# Shaping an antibody against a VapC toxin

A tryptophan, with its broad double ring, sits on a helix in the site this antibody Fv is designed to recognize. The target is a bacterial VapC family toxin from a type II toxin-antitoxin system. All structures here are modelled, and every effect on binding is a prediction, not a measurement.

Target sequence: MSAYLDTHVALWLYAGETERISKRAATLINRESMLASPIVLLELEYLREVGRVAATPQTVIAELKRRVGLAIQNRSLEAIAEQALDLDWTRDVFDRLIVAQAALDGAALVTTDRTIRKHYPKAVW

Starting antibody: VH: EVQLVQSGGGLVKPGGSLRLSCAASGINLGLNYMSWVRQAPGKGLEWVSVIYDPEAIHYADSVKGRFTISRDNSKNTLYLQMNSLRAEDTAVYYCARILLTDELYNYFAYWGQGTLVTVSS VL: DIQMTQSPSSLSASVGDRVTITCRASQSIDSALNWYQQKPGKAPKLLIYAADNLQSGVPSRFSGSGSETEFTLTISSLHPDDFATYYCQQTFYANQFTFGQGTKVEIK

Computed backbone of the complex, before any changes:
């Protein structure tokens, strides 16, 4: 009954780009409890450090908690890393760990990423 | 449809103050990235300020310390408070809504109609 | 600060002409380059975002290309409605947005 957001979708929601969200993704976001991997926080901070995003990770997460009930879901990093070992179709460490956590939970992942959608059966867009 | 309707321009003496307004419909301004851009008569576009959230606000160096961007979510309105105005601040001022590319870079997708500010003795 | 240089500053063209406008950045900006059209007395209108993405409702005769430091806006066959001033804009950093100086396209 829960679904994960990737970092891009979290930022588009934060930026108020609701018209950009697919009908399928919007239905899921409005119906389900939304989760994020702790790795999304790190990716948000990386984007801020390189100057592409101005908002802090804490501000983004707090606002999305209010708007879509977003919560950071904690799982064992060892379990996530073990799940990630088989995800050899990506070398992006952020994506790999985010997908691994969704997979560990058997959960949907809301993402537009074409590689993730090709390889993760529960990717939604 | 997204619409940005501007008001608050006019004639002001150097050293004076003016507040510009940009009222939105079709979007919730409290959830959106917004910017001010100006254009001096016969000149090009110059970025002035951006607001992402109350703690993430930036200004062009030419206006830093004199201009304040803000918004009132209950009125769905963006503001630019302009203090210590100078002749070189004379311009048409535009508000704009910022969207993100797939690579998370900004682009200015929707623009208000502009309002003229004239700073003259 | 990232500087944006457009060329030419102006050009004269006839209906049906192919028009090319170039924008150069003082450093690599990946694909963070947008193009706007502005007619006298009107607000700018977005044409192209992220170097080569056509905004909804913009005619397909407009196209963008380039990456890194060199970008091009092309109008494949100029229409009477296309006589305007065109601006590029970089948005590489979230705290700094720079426009080119503009290119005025005039009727010959």

Numbering runs sequentially along each chain. Antibody residues are marked heavy or light, and all others belong to the target. Each variant is made from the best design so far and compared with it.

## The rim of the site

Problem: Give me a call on heavy aspartate 53 to asparagine with heavy threonine 101 to valine: keep, cut, or indifferent?

Solution: Cut; predicted binding worsens sharply. Heavy Asp53, in CDR-H2, packs against Tyr14 and hydrogen-bonds to it, while heavy Thr101, in CDR-H3, only brushes Trp12 and Arg20. The variant cannot be placed reliably on the target. Neutral asparagine may be a weaker partner for the tyrosine, but either mutation could be responsible.

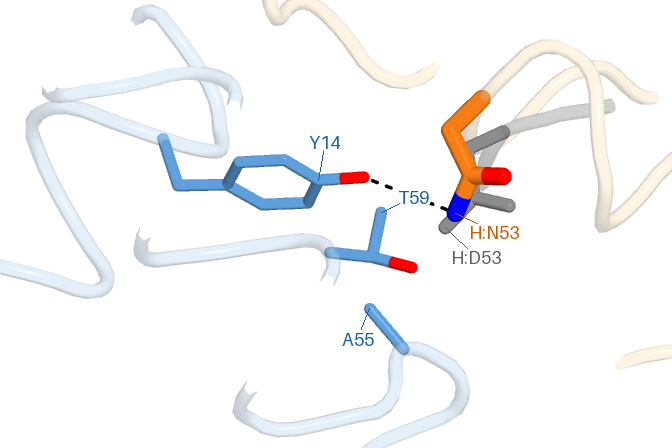
Heavy aspartate 53 to asparagine near Tyr14, Ala55 and Thr59, with the old side chain gray, the new one orange and the target's residues blue. In every panel, a dashed line is a polar contact in that particular model; the text follows the consensus of the predictions, so the two can differ.

Problem: Good or bad for binding: light asparagine 95 to serine?

Solution: Good, by prediction, and this becomes the best design so far. Neither side chain makes lasting contact with the target from this CDR-L3 position, so the contacts do not explain the gain.

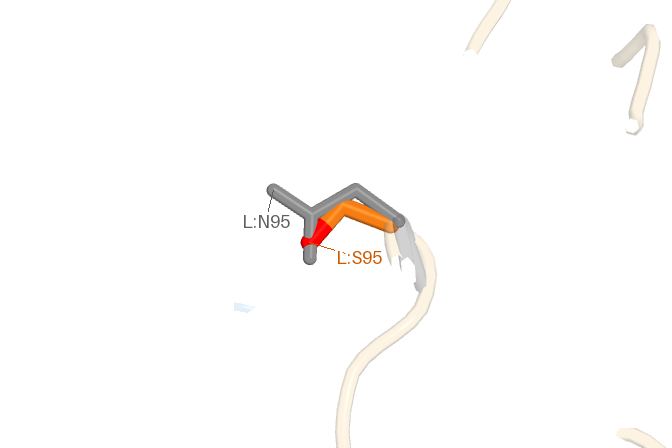
Light asparagine 95 to serine, with no target residue close enough to draw.

Problem: Is heavy leucine 99 to lysine with light tyrosine 93 to isoleucine harmful or helpful to the complex?

Solution: Harmful in the model, so both are dropped. Heavy Lys99, in CDR-H3, still rests on Glu17 and adds a salt bridge to Glu19. However, light Ile93 only grazes Val50 and Gly51, where the tyrosine packed on Gly51. Elsewhere, a few contacts form and heavy Asp102 loses its backbone hydrogen bond with His8. A new salt bridge does not guarantee a net gain.

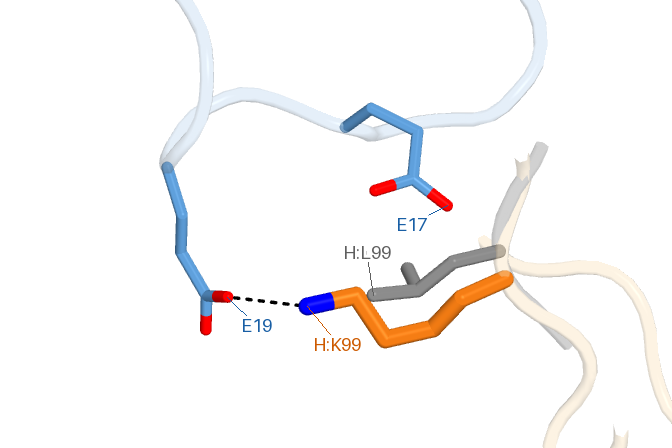
Heavy leucine 99 to lysine beside Glu17 and Glu19.

Problem: Claim: the variant with heavy asparagine 32 to leucine and heavy tyrosine 105 to histidine binds about as well as the best design so far. True or false?

Solution: False; it is predicted to bind far worse and is discarded. Heavy Leu32, in CDR-H1, presses on Gly16, which the asparagine scarcely reached. Heavy His105 hydrogen-bonds to Arg52 where the tyrosine packed against it, and light Phe92 now meets that arginine too. Nothing here clearly explains the drop, though a broad ring may suit arginine's flat tip better.

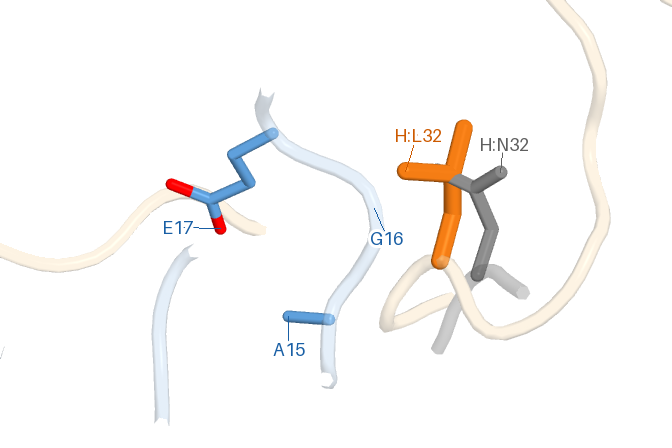
Heavy asparagine 32 to leucine near Ala15, Gly16 and Glu17.

## Along the Trp12 helix and the Gly51 loop

Problem: Any binding benefit from heavy leucine 31 to isoleucine with heavy glutamate 103 to serine?

Solution: Yes, a predicted benefit, and both carry forward. Heavy Ile31, in CDR-H1, stays against Arg67 and packs on Gly16 in place of leucine's backbone hydrogen bond there. In CDR-H3, heavy Ser103 makes a backbone hydrogen bond with Arg52, which the glutamate only skims in the preceding design. Either change could supply the gain.

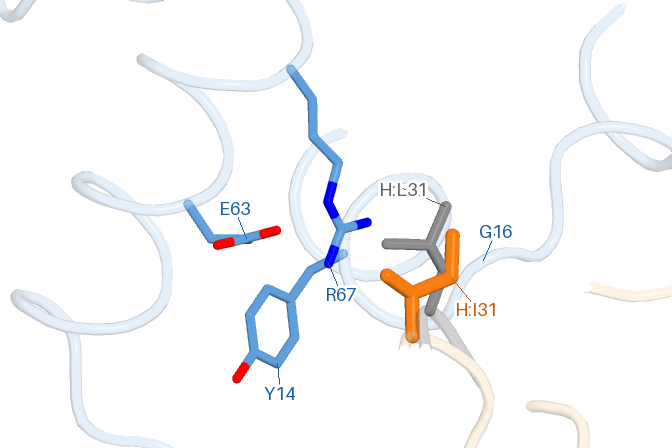
Heavy leucine 31 to isoleucine among Tyr14, Gly16, Glu63 and Arg67.

Problem: Keep, cut, or indifferent: heavy tyrosine 33 to asparagine with light tyrosine 93 to alanine?

Solution: Cut; computed binding falls steeply. Heavy Tyr33, in CDR-H1, lies against Tyr14 and Ala15, and light Tyr93 covers Gly51. Their shorter replacements hardly reach those partners. Losing two packing surfaces at once probably explains the cost, though each one's share is unknown.

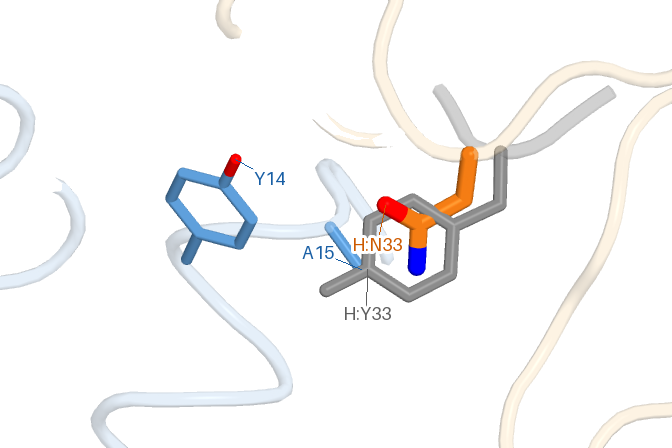
Heavy tyrosine 33 to asparagine facing Tyr14 and Ala15.

Problem: Good or bad for binding: heavy leucine 99 to proline with light tyrosine 93 to phenylalanine?

Solution: Very bad, by prediction, and neither stays. Modelling finds no dependable arrangement to replace the old packing on Glu17 and Gly51. Phenylalanine removes only a hydroxyl, whereas proline restricts the backbone and could distort CDR-H3. Proline is the likelier cause, but it is not tested alone.

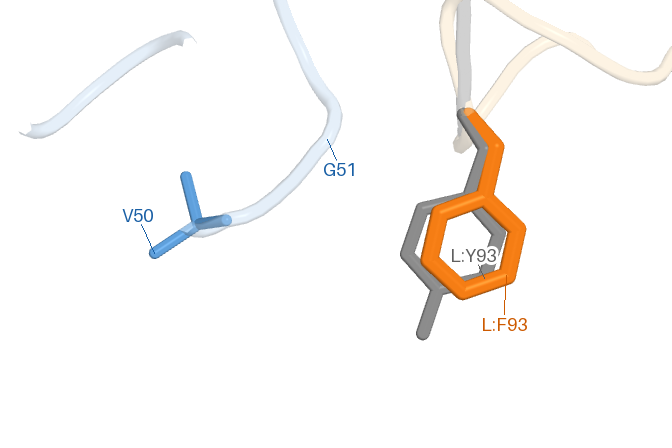
Light tyrosine 93 to phenylalanine near Val50 and Gly51, laid onto the earlier design's pose.

Problem: Is heavy leucine 100 to glutamate harmful or helpful to the complex?

Solution: Severely harmful in the model, so leucine remains. Heavy Leu100, in CDR-H3, nestles against Leu11 and Trp12 and makes backbone hydrogen bonds with Glu17 and Arg20. With glutamate, the complex has no trustworthy structure. This lone mutation suggests that a negative charge is too costly against that hydrophobic patch, even with Arg20 nearby.

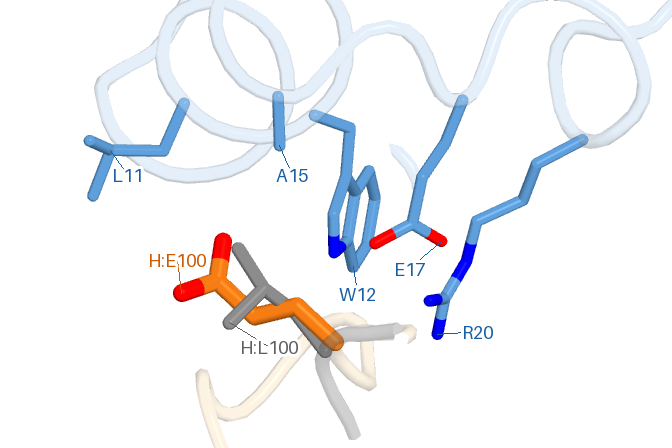
Heavy leucine 100 to glutamate among Leu11, Trp12, Ala15, Glu17 and Arg20, laid onto the earlier design's pose.

Problem: Claim: heavy asparagine 32 to serine with heavy threonine 101 to serine leaves binding about the same. True or false?

Solution: False; the variant is predicted to bind better and becomes the best design so far. Heavy Ser32 still brushes Ala15 but no longer Gly16, and heavy Ser101 touches Trp12 and Arg20 as lightly as before. No new contact accounts for the gain. Small polar side chains may let these loops settle, which would fit the earlier setbacks involving leucine and valine here.

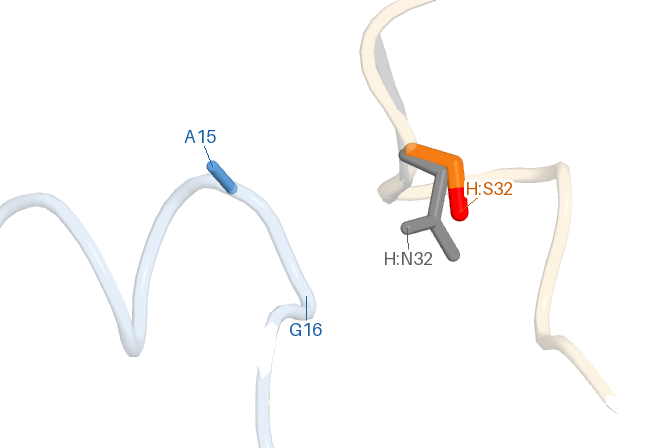
Heavy asparagine 32 to serine beside Ala15 and Gly16.

## The Leu11 patch and the Gly16 loop

Problem: Any binding benefit from heavy leucine 100 to isoleucine with heavy leucine 104 to phenylalanine?

Solution: None; the pair is a predicted liability and is dropped. Heavy Phe104 extends beyond His8 and Leu11 to Thr7, Leu47 and Arg52. Yet heavy Ile100 no longer packs on Trp12, and heavy Asp102 trades its Arg20 salt bridge and its backbone hydrogen bond with His8 for packing on His8 and Trp12. The new shapes may shift CDR-H3, so that wider contact gives a poorer fit.

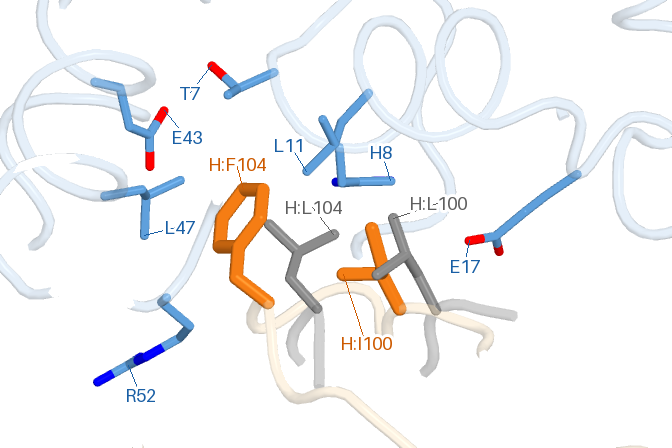
Heavy leucine 104 to phenylalanine and heavy leucine 100 to isoleucine near His8, Leu11, Glu17, Leu47 and Arg52.

Problem: What is your call on heavy isoleucine 31 to glutamine with heavy leucine 99 to aspartate: keep, cut, or indifferent?

Solution: Cut; binding is expected to be much weaker. Heavy Gln31 keeps the Arg67 packing and restores the backbone hydrogen bond with Gly16. Heavy Asp99, however, puts a negative charge close to Glu17. Repulsion plausibly outweighs the few contacts gained elsewhere in CDR-H3, although glutamine may share the blame.

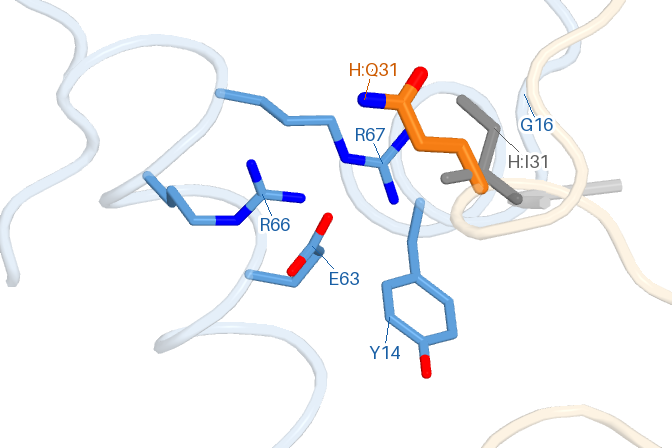
Heavy isoleucine 31 to glutamine near Gly16, Glu63, Arg66 and Arg67.

Problem: Good or bad for binding: heavy isoleucine 31 to histidine with heavy arginine 97 to glycine?

Solution: Bad by a wide predicted margin, so both are rejected. Heavy Arg97, at the base of CDR-H3, hydrogen-bonds to the Gly16 backbone and forms a salt bridge with Glu19. Glycine can do neither, and histidine changes the surface offered to Gly16 and Arg67. The variant yields no credible bound structure, perhaps mainly because the arginine is gone.

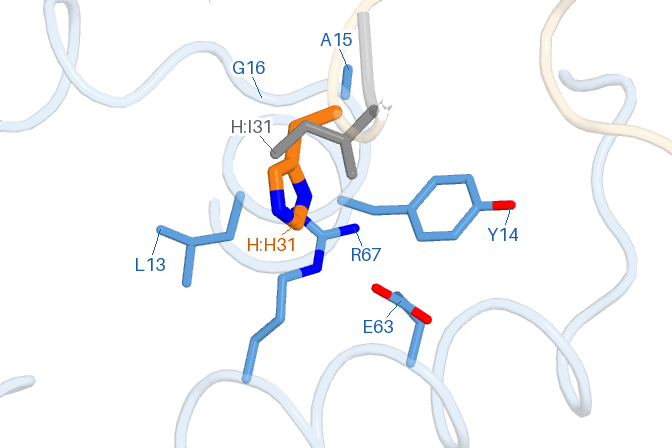
Heavy isoleucine 31 to histidine near Tyr14, Gly16, Glu63 and Arg67, laid onto the earlier design's pose.

## Around Tyr14, Ala15 and Ala54

Problem: Is heavy tyrosine 33 to phenylalanine with heavy histidine 58 to phenylalanine harmful or helpful to the complex?

Solution: Helpful in the model, and both join the best design so far. Heavy Phe33 preserves the packing on Tyr14 and Ala15 without a hydroxyl. Heavy Phe58, in CDR-H2, rests on Ala54, which histidine hardly met, and heavy Leu104 now reaches Leu47. Better coverage of nonpolar surface is a reasonable explanation, though neither mutation is isolated.

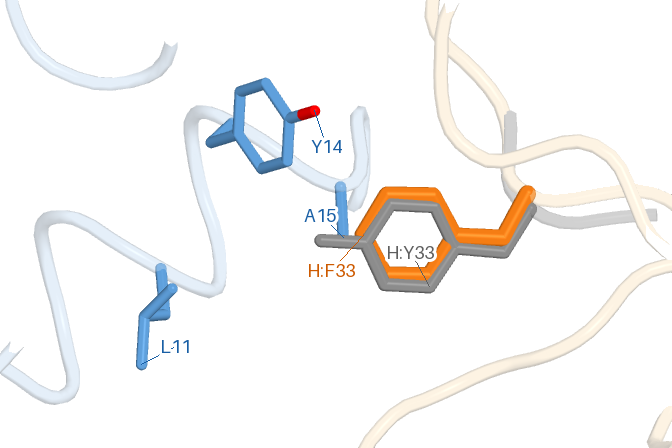
Heavy tyrosine 33 to phenylalanine beside Leu11, Tyr14 and Ala15.

Problem: Claim: heavy tyrosine 52 to aspartate with heavy tyrosine 107 to serine makes little difference to binding. True or false?

Solution: False; predicted binding is far worse, and both tyrosines stay. Heavy Tyr52, in CDR-H2, packs on Ala54, whereas the short, charged aspartate only grazes Ala54 and Tyr14. Heavy Ser107, in CDR-H3, loses a faint contact with Arg20. Uncovering Ala54 may be costly, and either ring may also support the antibody's own loops.

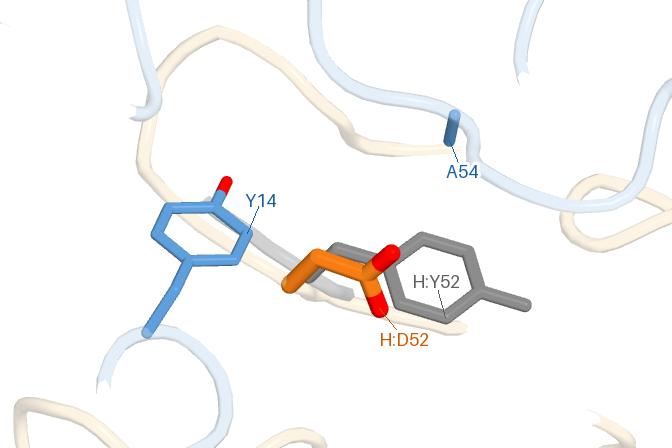
Heavy tyrosine 52 to aspartate near Tyr14 and Ala54.

Problem: Any binding benefit from heavy phenylalanine 33 to lysine?

Solution: No predicted benefit and no harm; phenylalanine is retained. Heavy Lys33 still packs on Ala15 and exchanges the Tyr14 contact for a salt bridge with Glu17, while some packing shifts elsewhere. The charge pair seems to repay the lost ring. Lysine's long chain may provide reach that asparagine lacked.

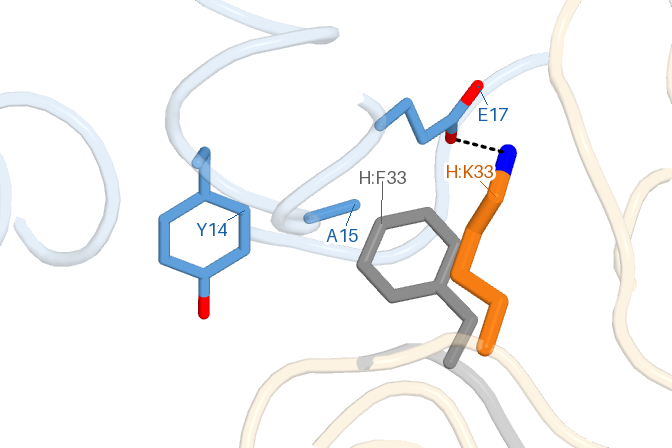
Heavy phenylalanine 33 to lysine among Tyr14, Ala15 and Glu17.

Problem: Keep, cut, or indifferent: heavy arginine 97 to lysine with heavy asparagine 106 to serine?

Solution: Cut; computed binding worsens. Heavy Lys97 keeps the positive charge but loses both the Gly16 hydrogen bond and the Glu19 salt bridge, merely brushing Ala15. Heavy Ser106 gives up a slight touch on Arg52, and heavy Leu104 leaves Leu47. Arginine's forked tip probably bridges two partners in a way lysine cannot, though the serine may also contribute.

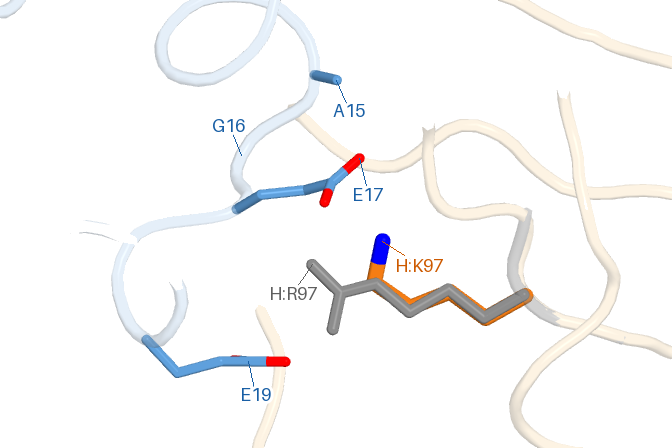
Heavy arginine 97 to lysine near Ala15, Gly16, Glu17 and Glu19.

## The whole interface

The best design overall is the variant that introduces heavy Phe33 and Phe58. It also carries heavy Ile31, Ser32, Ser101 and Ser103, and light Ser95. Its interface is modelled with confidence, and it is predicted to bind far better than the starting antibody.

Final antibody: VH: EVQLVQSGGGLVKPGGSLRLSCAASGINLGISFMSWVRQAPGKGLEWVSVIYDPEAIFYADSVKGRFTISRDNSKNTLYLQMNSLRAEDTAVYYCARILLSDSLYNYFAYWGQGTLVTVSS VL: DIQMTQSPSSLSASVGDRVTITCRASQSIDSALNWYQQKPGKAPKLLIYAADNLQSGVPSRFSGSGSETEFTLTISSLHPDDFATYYCQQTFYASQFTFGQGTKVEIK

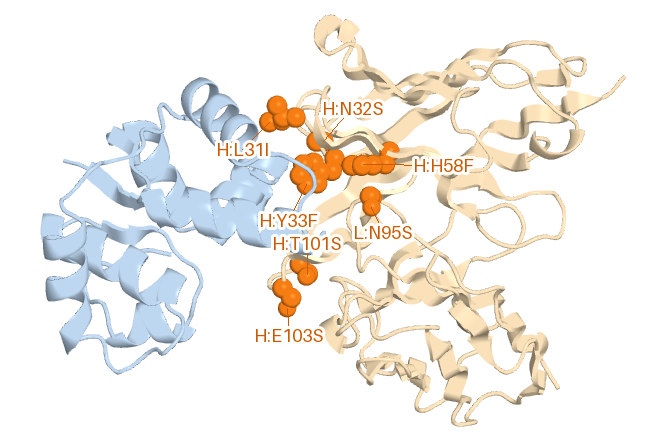
The final complex, with the target pale blue, the antibody pale orange and side chains that differ from the start shown as orange spheres.

The predictions favor a CDR-H3 with leucines at heavy 100 and 104, covering Trp12, His8, Leu11 and Leu47. Salt bridges flank them, from heavy Arg97 to Glu19 and from heavy Asp102 to Arg20, while heavy Asp53 hydrogen-bonds to Tyr14.

Around this core, they favor aromatic rings at heavy 52 and 58 over Ala54, at heavy 105 against Arg52, and at light 93 over Gly51. Heavy 33 accepts either a ring against Tyr14 and Ala15 or a lysine that reaches Glu17. Branched hydrophobic side chains suit heavy 31 and 99, and small serines suit heavy 32, 101 and 103 and light 95. Most of these preferences come from paired mutations and remain tentative.

The predictions argue most directly against glutamate at heavy 100. They also discourage an acid or proline at heavy 99, extra bulk at heavy 104, shrinking the packing rings to short side chains, and replacing heavy Arg97, even with another positive residue.